# Substitutions in an antibody Fv against a HARE-type HTH protein

The target was an HTH HARE-type domain-containing protein from Planctomycetota.

Target sequence: MQRELDRRLSQVDELVAERESLLARLEELDSQIAAAGGPAGPGRPRKVSGRRTRSAGRARGTGVGRKRPKNSMSLAEAMQKLLRNKTMSVTEIASAVQKAGYRTNAENFRTIVNQTLIKDDRFKKVARGQYTAA

Starting Fv, with VH and VL each numbered sequentially: VH: QVQLVQSGAEVKKPGASVKVSCKAFGYNFTSKFIHWVRQAPGQGLEWVGWIYPGSGETKYAQKFQGRVTMTRDTSISTAYMELSRLRSDDTAVYYCARRNKAGIYEMFGVWGQGTMVTVSS VL: DIQMTQSPSSVSASVGDRVTIACRASQDISANLNWYQQRPGKAPQLLIYAASTLQSGVPSRFSGSGSGTDFTLTINSLQPEDFATYYCQQNYSAVITFGGGTKLEIK

Structure prediction before any mutation:
Amino acid sequence: MQRELDRRLSQVDELVAERESLLARLEELDSQIAAAGGPAGPGRPRKVSGRRTRSAGRARGTGVGRKRPKNSMSLAEAMQKLLRNKTMSVTEIASAVQKAGYRTNAENFRTIVNQTLIKDDRFKKVARGQYTAA
Amino acid sequence: QVQLVQSGAEVKKPGASVKVSCKAFGYNFTSKFIHWVRQAPGQGLEWVGWIYPGSGETKYAQKFQGRVTMTRDTSISTAYMELSRLRSDDTAVYYCARRNKAGIYEMFGVWGQGTMVTVSS
Amino acid sequence: DIQMTQSPSSVSASVGDRVTIACRASQDISANLNWYQQRPGKAPQLLIYAASTLQSGVPSRFSGSGSGTDFTLTINSLQPEDFATYYCQQNYSAVITFGGGTKLEIK
Repeated sequence: MQRELDRRLSQVDELVAERESLLARLEELDSQIAAAGGPAGPGRPRKVSGRRTRSAGRARGTGVGRKRPKNSMSLAEAMQKLLRNKTMSVTEIASAVQKAGYRTNAENFRTIVNQTLIKDDRFKKVARGQYTAA
Repeated sequence: QVQLVQSGAEVKKPGASVKVSCKAFGYNFTSKFIHWVRQAPGQGLEWVGWIYPGSGETKYAQKFQGRVTMTRDTSISTAYMELSRLRSDDTAVYYCARRNKAGIYEMFGVWGQGTMVTVSS
Repeated sequence: DIQMTQSPSSVSASVGDRVTIACRASQDISANLNWYQQRPGKAPQLLIYAASTLQSGVPSRFSGSGSGTDFTLTINSLQPEDFATYYCQQNYSAVITFGGGTKLEIK
């Protein structure tokens, strides 16, 4: 059961990574088209905010500690330190970086880790679903 | 514009060492991997290894382990590859190349002009 | 290590011809395959990455296809400047490997 769940999560992580790669290519094409004098494309999709009616007029931020926990280093730096001379999956990285002291309240932390691995040049894929850093 | 400029040709005797330089222009040198690739005359391309200039971390192809050392000087944006105990079959053009990344995909988007190293008695 | 096998090792063709070059990986590498062009006396230059995505500035007569183990580079209307050697390259694994090259000679 646990191995099957880990396998499914790894497949999803890879699909997300591929989608982000395609979106980056789309942005590059839009830029090339604009430079050539062509029409602007639709651009990268945006997430719809979920703050509709409840955000109106509320000063929820006064006196309430809603800020993210402060960390001594960025997520990318923490992941880089963790992955030096090691290879891990997204799930392993998300767990191990928190065990090493990185603080987060994010429910989507695995997604944030995956995005960091995709976008930051210090990380390197070395097999399917396996990452290291230099 | 982004470019990599390498040191000039070298002629060496067997048993000597050679150190090739690769100076980077037009980007943040510490943020991108530099790979080294060689090509013997009339032959294909052979990967030697990489350095990440931000950390100095390296990885070498097994064939070169123990004979190659990759270093960098971040103050002058320059990567180095040193190959020791040279043999005649080390005669090749040595290229540095910058790894580019597009999501999970990696490629060598920028290459140095190459440095010919000739090892002869 | 992942072996990359290119075929043919050389090909002669005329201006205007369509040329295909094959590259086979010894294991599934998904779309982690790049193509490089090397003109005589010059450094390699990236043509195609991710099996089928053209690098900026590469003419549309070049195309790449394939996934898994079998890949193809196609030049649809050969031009005199396409005289070069072409290399495929995988970066699926930590150890980088290249195909043996295909020398394209223009008749």

All structures and effects on binding here are a prediction model's guesses, presumably reasonable ones, and none was measured.

## The middle of CDR-H3

Trial 1 tested VH A102I, and predicted affinity rose. Ala102 had only grazed target Ser21, whereas isoleucine lay against Ala24 and Arg25 on a target helix, probably filling space that a methyl group could not reach. VH Lys101 also gained contacts with target Ile118 and Asp121, although VH Arg99 lost its salt bridge to Asp121. This variant became the running best.

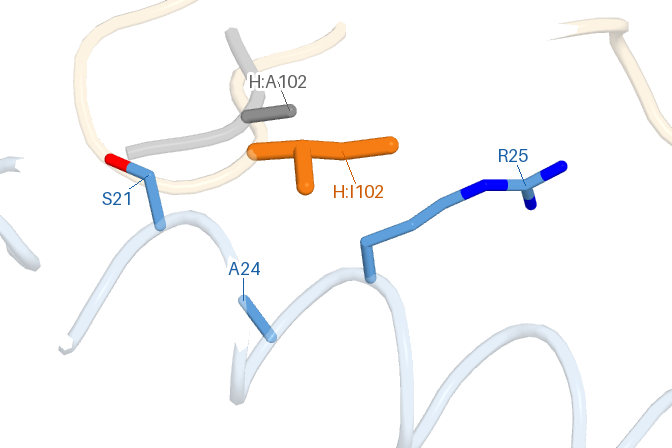
VH A102I, with the old side chain in gray, the new one in orange, and target Ser21, Ala24 and Arg25 in blue. Throughout, dashed lines are the polar contacts of just the one model drawn; the text counts only contacts that most of the models share.

In trial 2, VH K101F gave a large predicted loss. Lys101 had hydrogen-bonded to the backbone of target Leu117, Ile118, Asp120 and Phe123, and rested against Asp121. A helix gives way to a loop here, and such places often expose carbonyl oxygens that suit an ammonium group. A phenyl ring cannot donate those bonds, and the variant could not be placed reliably on the target.

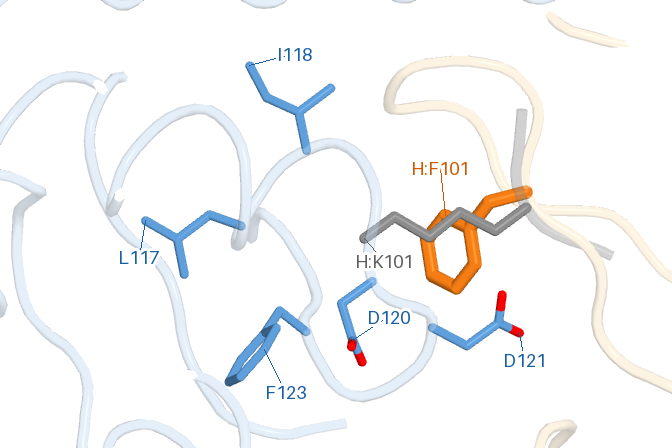
VH K101F laid onto the earlier design's pose, beside target Leu117, Ile118, Asp120, Asp121 and Phe123.

Trial 3, VH K101H, was also far inferior to the running best by the score, with no dependable pose. Histidine can donate hydrogen bonds, but it is shorter than lysine and mostly neutral, so polarity alone seemed insufficient.

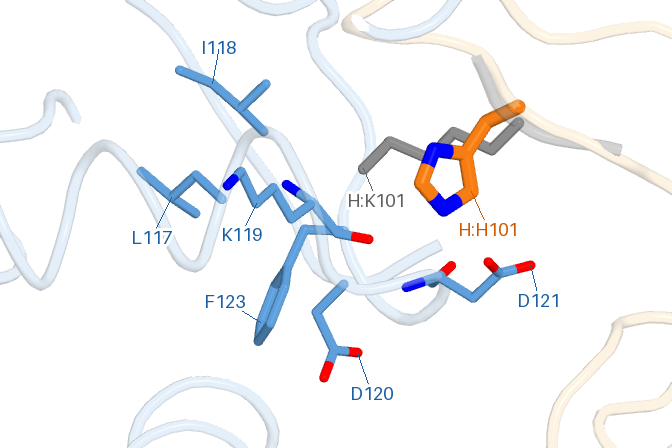
VH K101H laid onto the earlier design's pose, near target Leu117 to Asp121 and Phe123.

With VH K101V in trial 4, predicted affinity fell sharply, and the binding mode was again uncertain. Valine is compact, which suggested that the missing amine mattered more than the bulk of the rings.

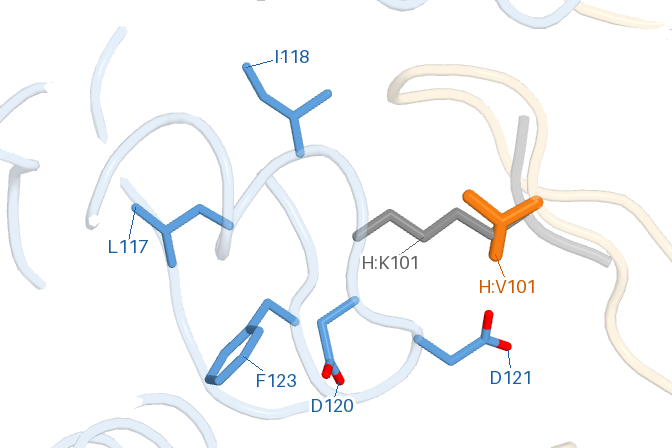
VH K101V overlaid on the earlier design's pose, with target Leu117, Ile118, Asp120, Asp121 and Phe123.

Trial 5 introduced VH G103Y, which was predicted to impair binding. Gly103 had sat just within reach of target Ser21, Ala24 and Ile118. Tyrosine settled against target Ala17, Glu18 and Ser21, but the pose shifted: VH Ile102 left target Ala24, and VH Ile104 and Tyr105 lost their respective hydrogen bond and packing with target Ser21. The ring apparently made room at its neighbours' expense.

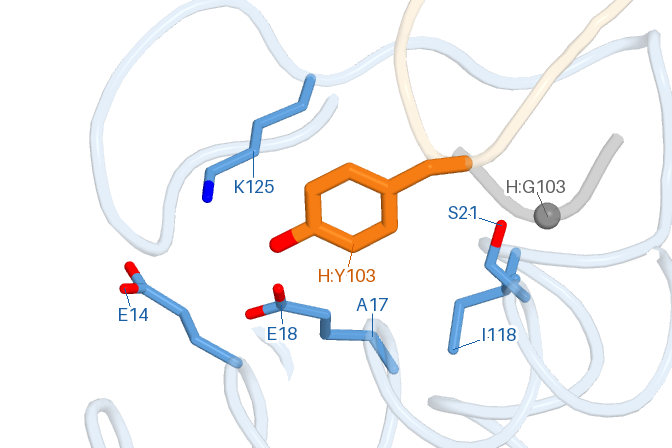
VH G103Y among target Ala17, Glu18, Ser21 and Ile118.

## CDR-L3 beside the target strand

Trial 6 made VL N91M, for a predicted gain. Both residues hydrogen-bonded to target Lys124 through their own backbone, so the direct contact did not explain the difference. Nearby, VL Tyr92 gained a hydrogen bond to the backbone of target Ala127, and the backbone of VL Ser93 gained one to target Lys124. Methionine may have seated the loop better along the strand. The running best now carried VH A102I and VL N91M.

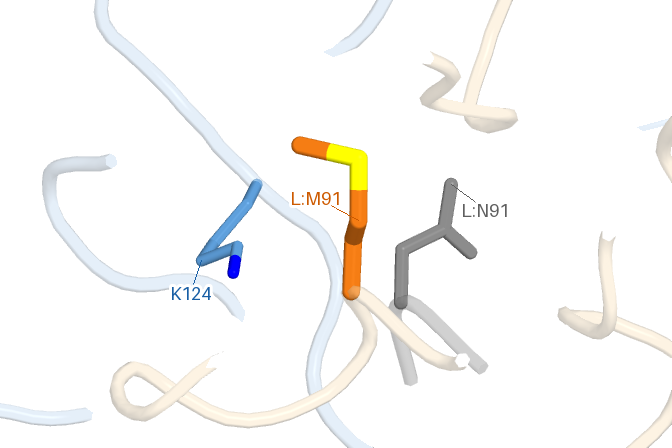
VL N91M next to target Lys124.

## CDR-H3 and CDR-H1

The variant in trial 7, VH K101A, was expected to be a much weaker binder. Alanine could not make lysine's hydrogen bonds to the target backbone, and no trustworthy pose emerged. Since so small a residue is unlikely to clash, loss of the long, charged donor was the simplest explanation for all four replacements.

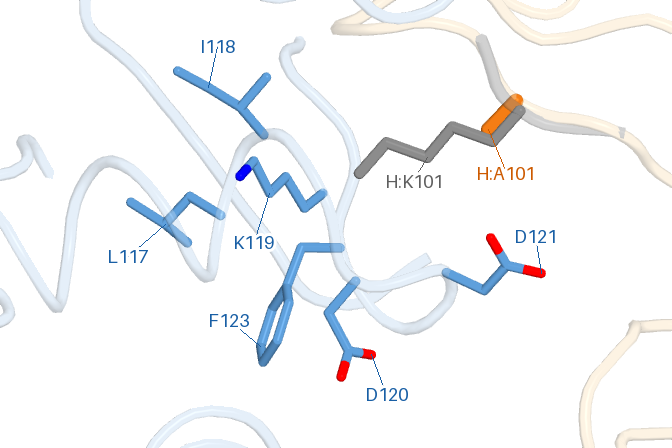
VH K101A laid onto the earlier design's pose, facing target Leu117 to Asp121 and Phe123.

Trial 8 restored the starting residue with VH I102A, and predicted affinity fell steeply. Without isoleucine against target Ala24 and Arg25, the complex could not be modelled with confidence. This agreed in direction with trial 1, though the contacts did not explain why the effect was larger with VL Met91 present.

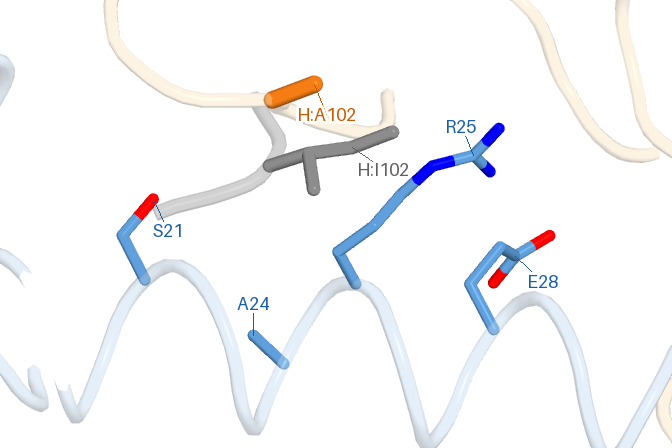
VH I102A opposite target Ser21, Ala24, Arg25 and Glu28.

VH G103D, in trial 9, brought a large predicted loss. Glycine's glancing contacts with target Ser21, Ala24 and Ile118 gave way to an unresolved pose. Both tyrosine and aspartate may have been too large here, or the loop may have needed glycine's flexibility. A partly buried charge could have added to the cost.

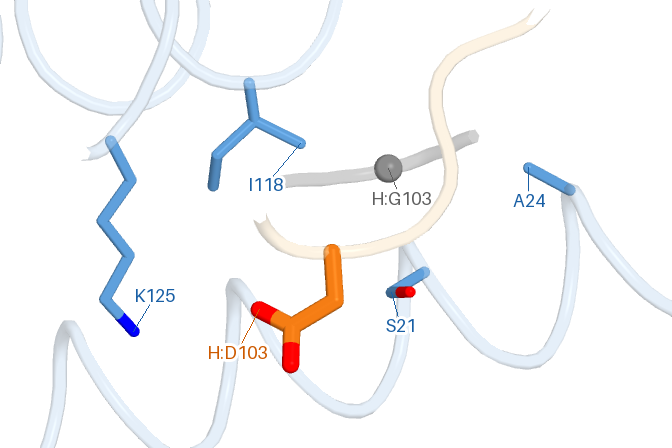
VH G103D with target Ser21, Ala24, Ile118 and Lys125.

Trial 10 reversed a charge in CDR-H1 with VH K32E and was predicted to impair binding severely. Lys32 had leaned on target Asp121 and formed a salt bridge with it. Glutamate would presumably repel that aspartate, though the variant had no reliable pose in which to check.

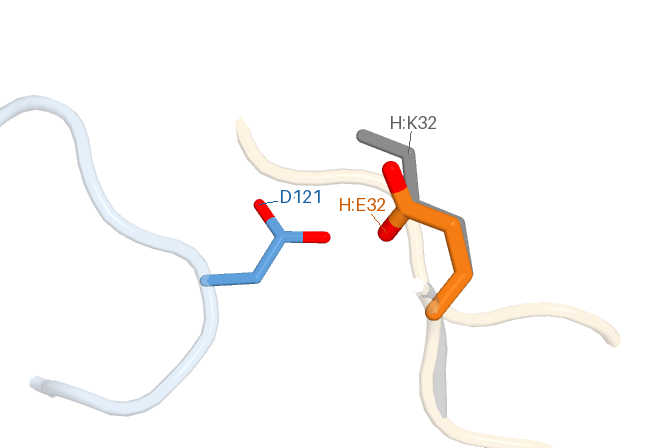
VH K32E laid onto the earlier design's pose, beside target Asp121.

In trial 11, VH E106Y in CDR-H3 was far inferior by the score. Glu106 had formed a salt bridge with target Lys124. Tyrosine kept the packing on that lysine and hydrogen-bonded to the backbone of target Asp121 and Phe123, but VH Arg99 lost its own bond to Phe123, and VH Ile102 came off target Arg25. The new bonds seemed a poor exchange for the charge pair and may have competed with VH Arg99.

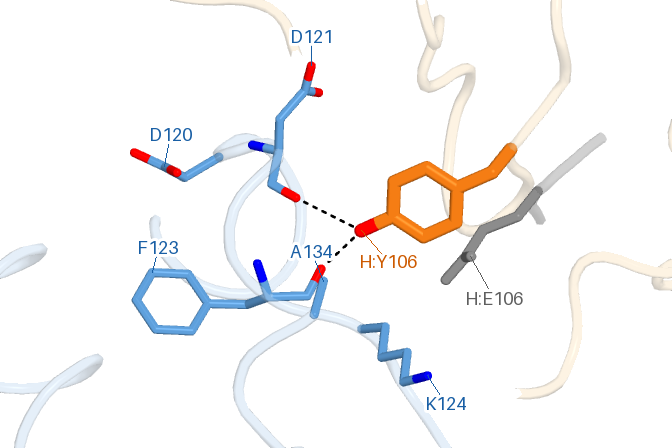
VH E106Y near target Asp121, Phe123 and Lys124.

## CDR-L3 and CDR-L2

Trial 12 tested VL Y92W and left predicted affinity essentially unchanged. Tyr92 had lain against target Lys125 and Val126, hydrogen-bonding to the backbone of Val126 and Ala127. Tryptophan kept the bond to Val126 and covered Val126 and Ala127. Either aromatic donor appeared to suit this strand, and the running best retained tyrosine.

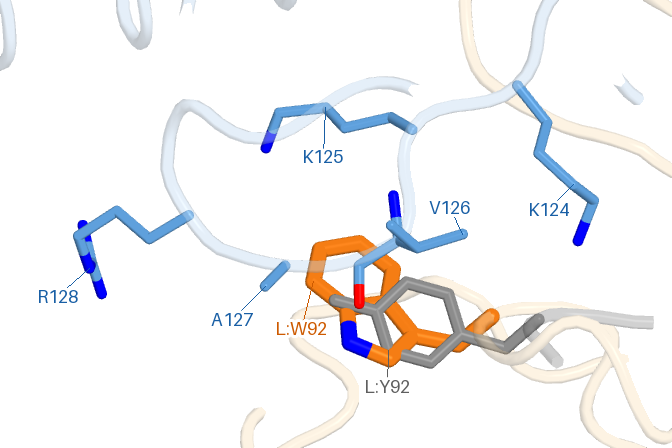
VL Y92W along target Lys124 to Arg128.

A large predicted loss followed VL T53E in trial 13. Thr53, in CDR-L2, had rested against target Arg25. Glutamate might look like a natural partner for arginine, but it made no consistent target contact. VH Arg99 and VL Tyr92 also lost their bonds to the backbone of target Phe123 and Ala127, respectively, although VH Arg99 regained its salt bridge. The longer side chain probably lacked the geometry to pair.

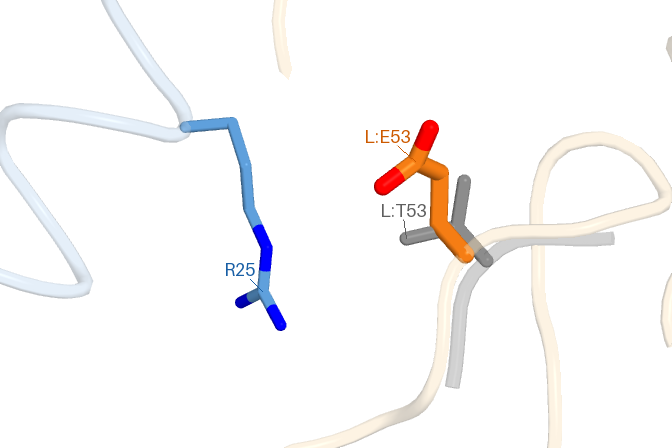
VL T53E and target Arg25.

## VH contacts with the target's acidic residues

Trial 14 put VH Y105K into CDR-H3, and the variant was expected to be a weaker binder. Tyr105 had hydrogen-bonded to target Glu18 and covered Ser21. Lysine formed a salt bridge with Glu18 but gave up that packing, while VH Ile102 and Ile104 lost theirs on target Arg25 and Ile118. The ring may have braced the loop in a way that a flexible lysine could not.

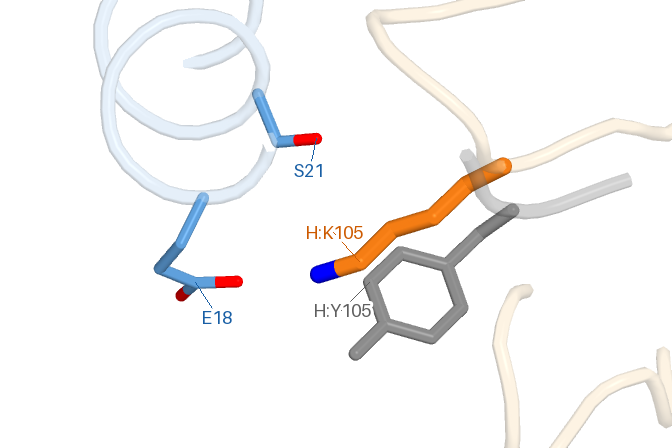
VH Y105K beside target Glu18 and Ser21.

Predicted affinity fell with VH K32N in trial 15. Asparagine only brushed target Asp121, where lysine had made a salt bridge, and VH Lys101 also stopped packing there. The loss was milder than with glutamate, consistent with a preference for positive over neutral, and neutral over negative.

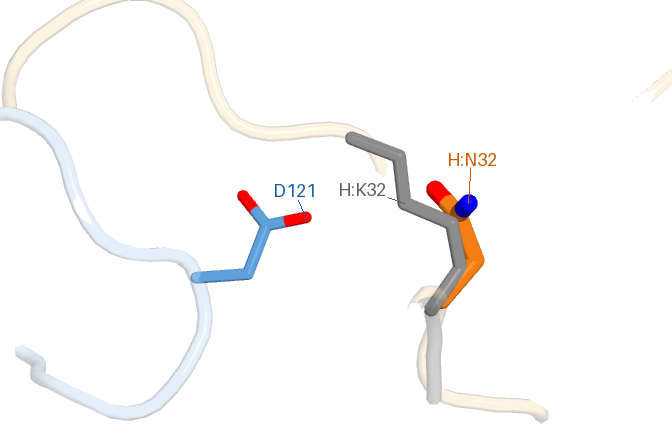
VH K32N facing target Asp121.

## CDR-L3 and CDR-H2

Trial 16, VL A94P, was predicted to improve binding. Ala94 had no stable target contact in the running best, whereas proline sat against target Val126. VH Tyr105 gained packing on target Glu18, while VL Ser93 lost its bond to target Lys124. Proline plausibly offered the valine more nonpolar surface and stiffened CDR-L3. It joined the running best.

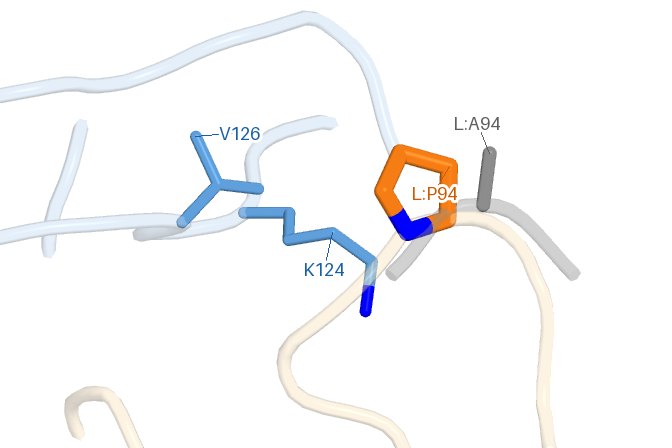
VL A94P with target Lys124 and Val126.

In trial 17, VH E57P in CDR-H2 was far inferior by the score. Glu57 had formed a salt bridge with target Arg84. With proline the pose shifted, leaving it in faint contact with target Asp13 and Ala17, while VL Pro94 lost target Val126 and VL Ser56 lost its hydrogen bond to target Gln32. The missing charge, the constrained backbone or both could have been responsible.

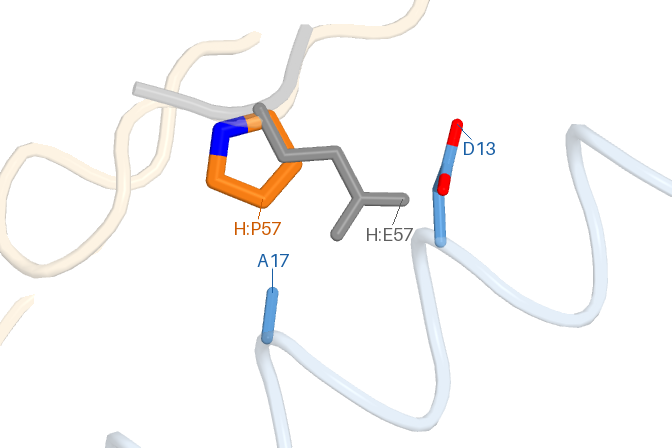
VH E57P, with the old binder laid onto the new pose, near target Asp13 and Ala17.

## The interface as a whole

The best design in the series came from trial 16 and combined VH A102I, VL N91M and VL A94P. It was far superior to the start by the score, and its interface was predicted with confidence.

Final Fv: VH: QVQLVQSGAEVKKPGASVKVSCKAFGYNFTSKFIHWVRQAPGQGLEWVGWIYPGSGETKYAQKFQGRVTMTRDTSISTAYMELSRLRSDDTAVYYCARRNKIGIYEMFGVWGQGTMVTVSS VL: DIQMTQSPSSVSASVGDRVTIACRASQDISANLNWYQQRPGKAPQLLIYAASTLQSGVPSRFSGSGSGTDFTLTINSLQPEDFATYYCQQMYSPVITFGGGTKLEIK

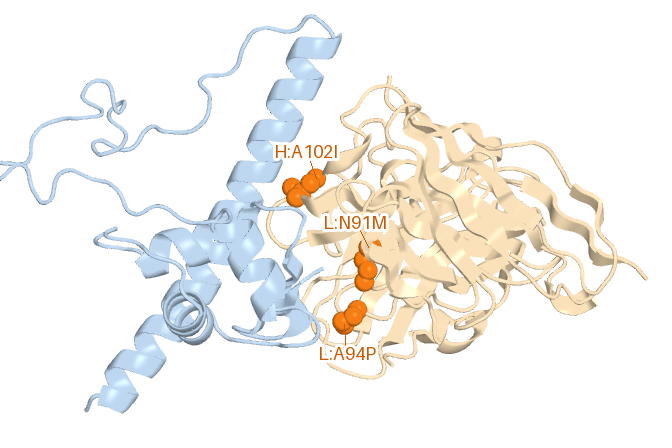
The final complex, with the target in pale blue, the binder in pale orange, and side chains that differ from the start as orange spheres.

The predictions favored a polar core around target Leu117 to Lys124. It called for lysine at VH 101 to reach the target backbone, a positive residue at VH 32 opposite target Asp121, and an acid at VH 106 opposite target Lys124. VH Glu57, paired with target Arg84, was also preferred to proline.

Along the target helix from Glu18 to Arg25, they favored a substantial aliphatic side chain at VH 102, glycine at VH 103, tyrosine at VH 105 and a compact threonine at VL 53. Along the target strand, they favored methionine at VL 91, an aromatic hydrogen-bond donor at VL 92 and proline at VL 94.

By these predictions, the substitutions to avoid were those that removed VH Lys101, broke the existing charge pairs, shrank VH Ile102 or crowded VH 103. Trading established packing for a seemingly complementary charge, as at VL 53 and VH 105, was also disfavored.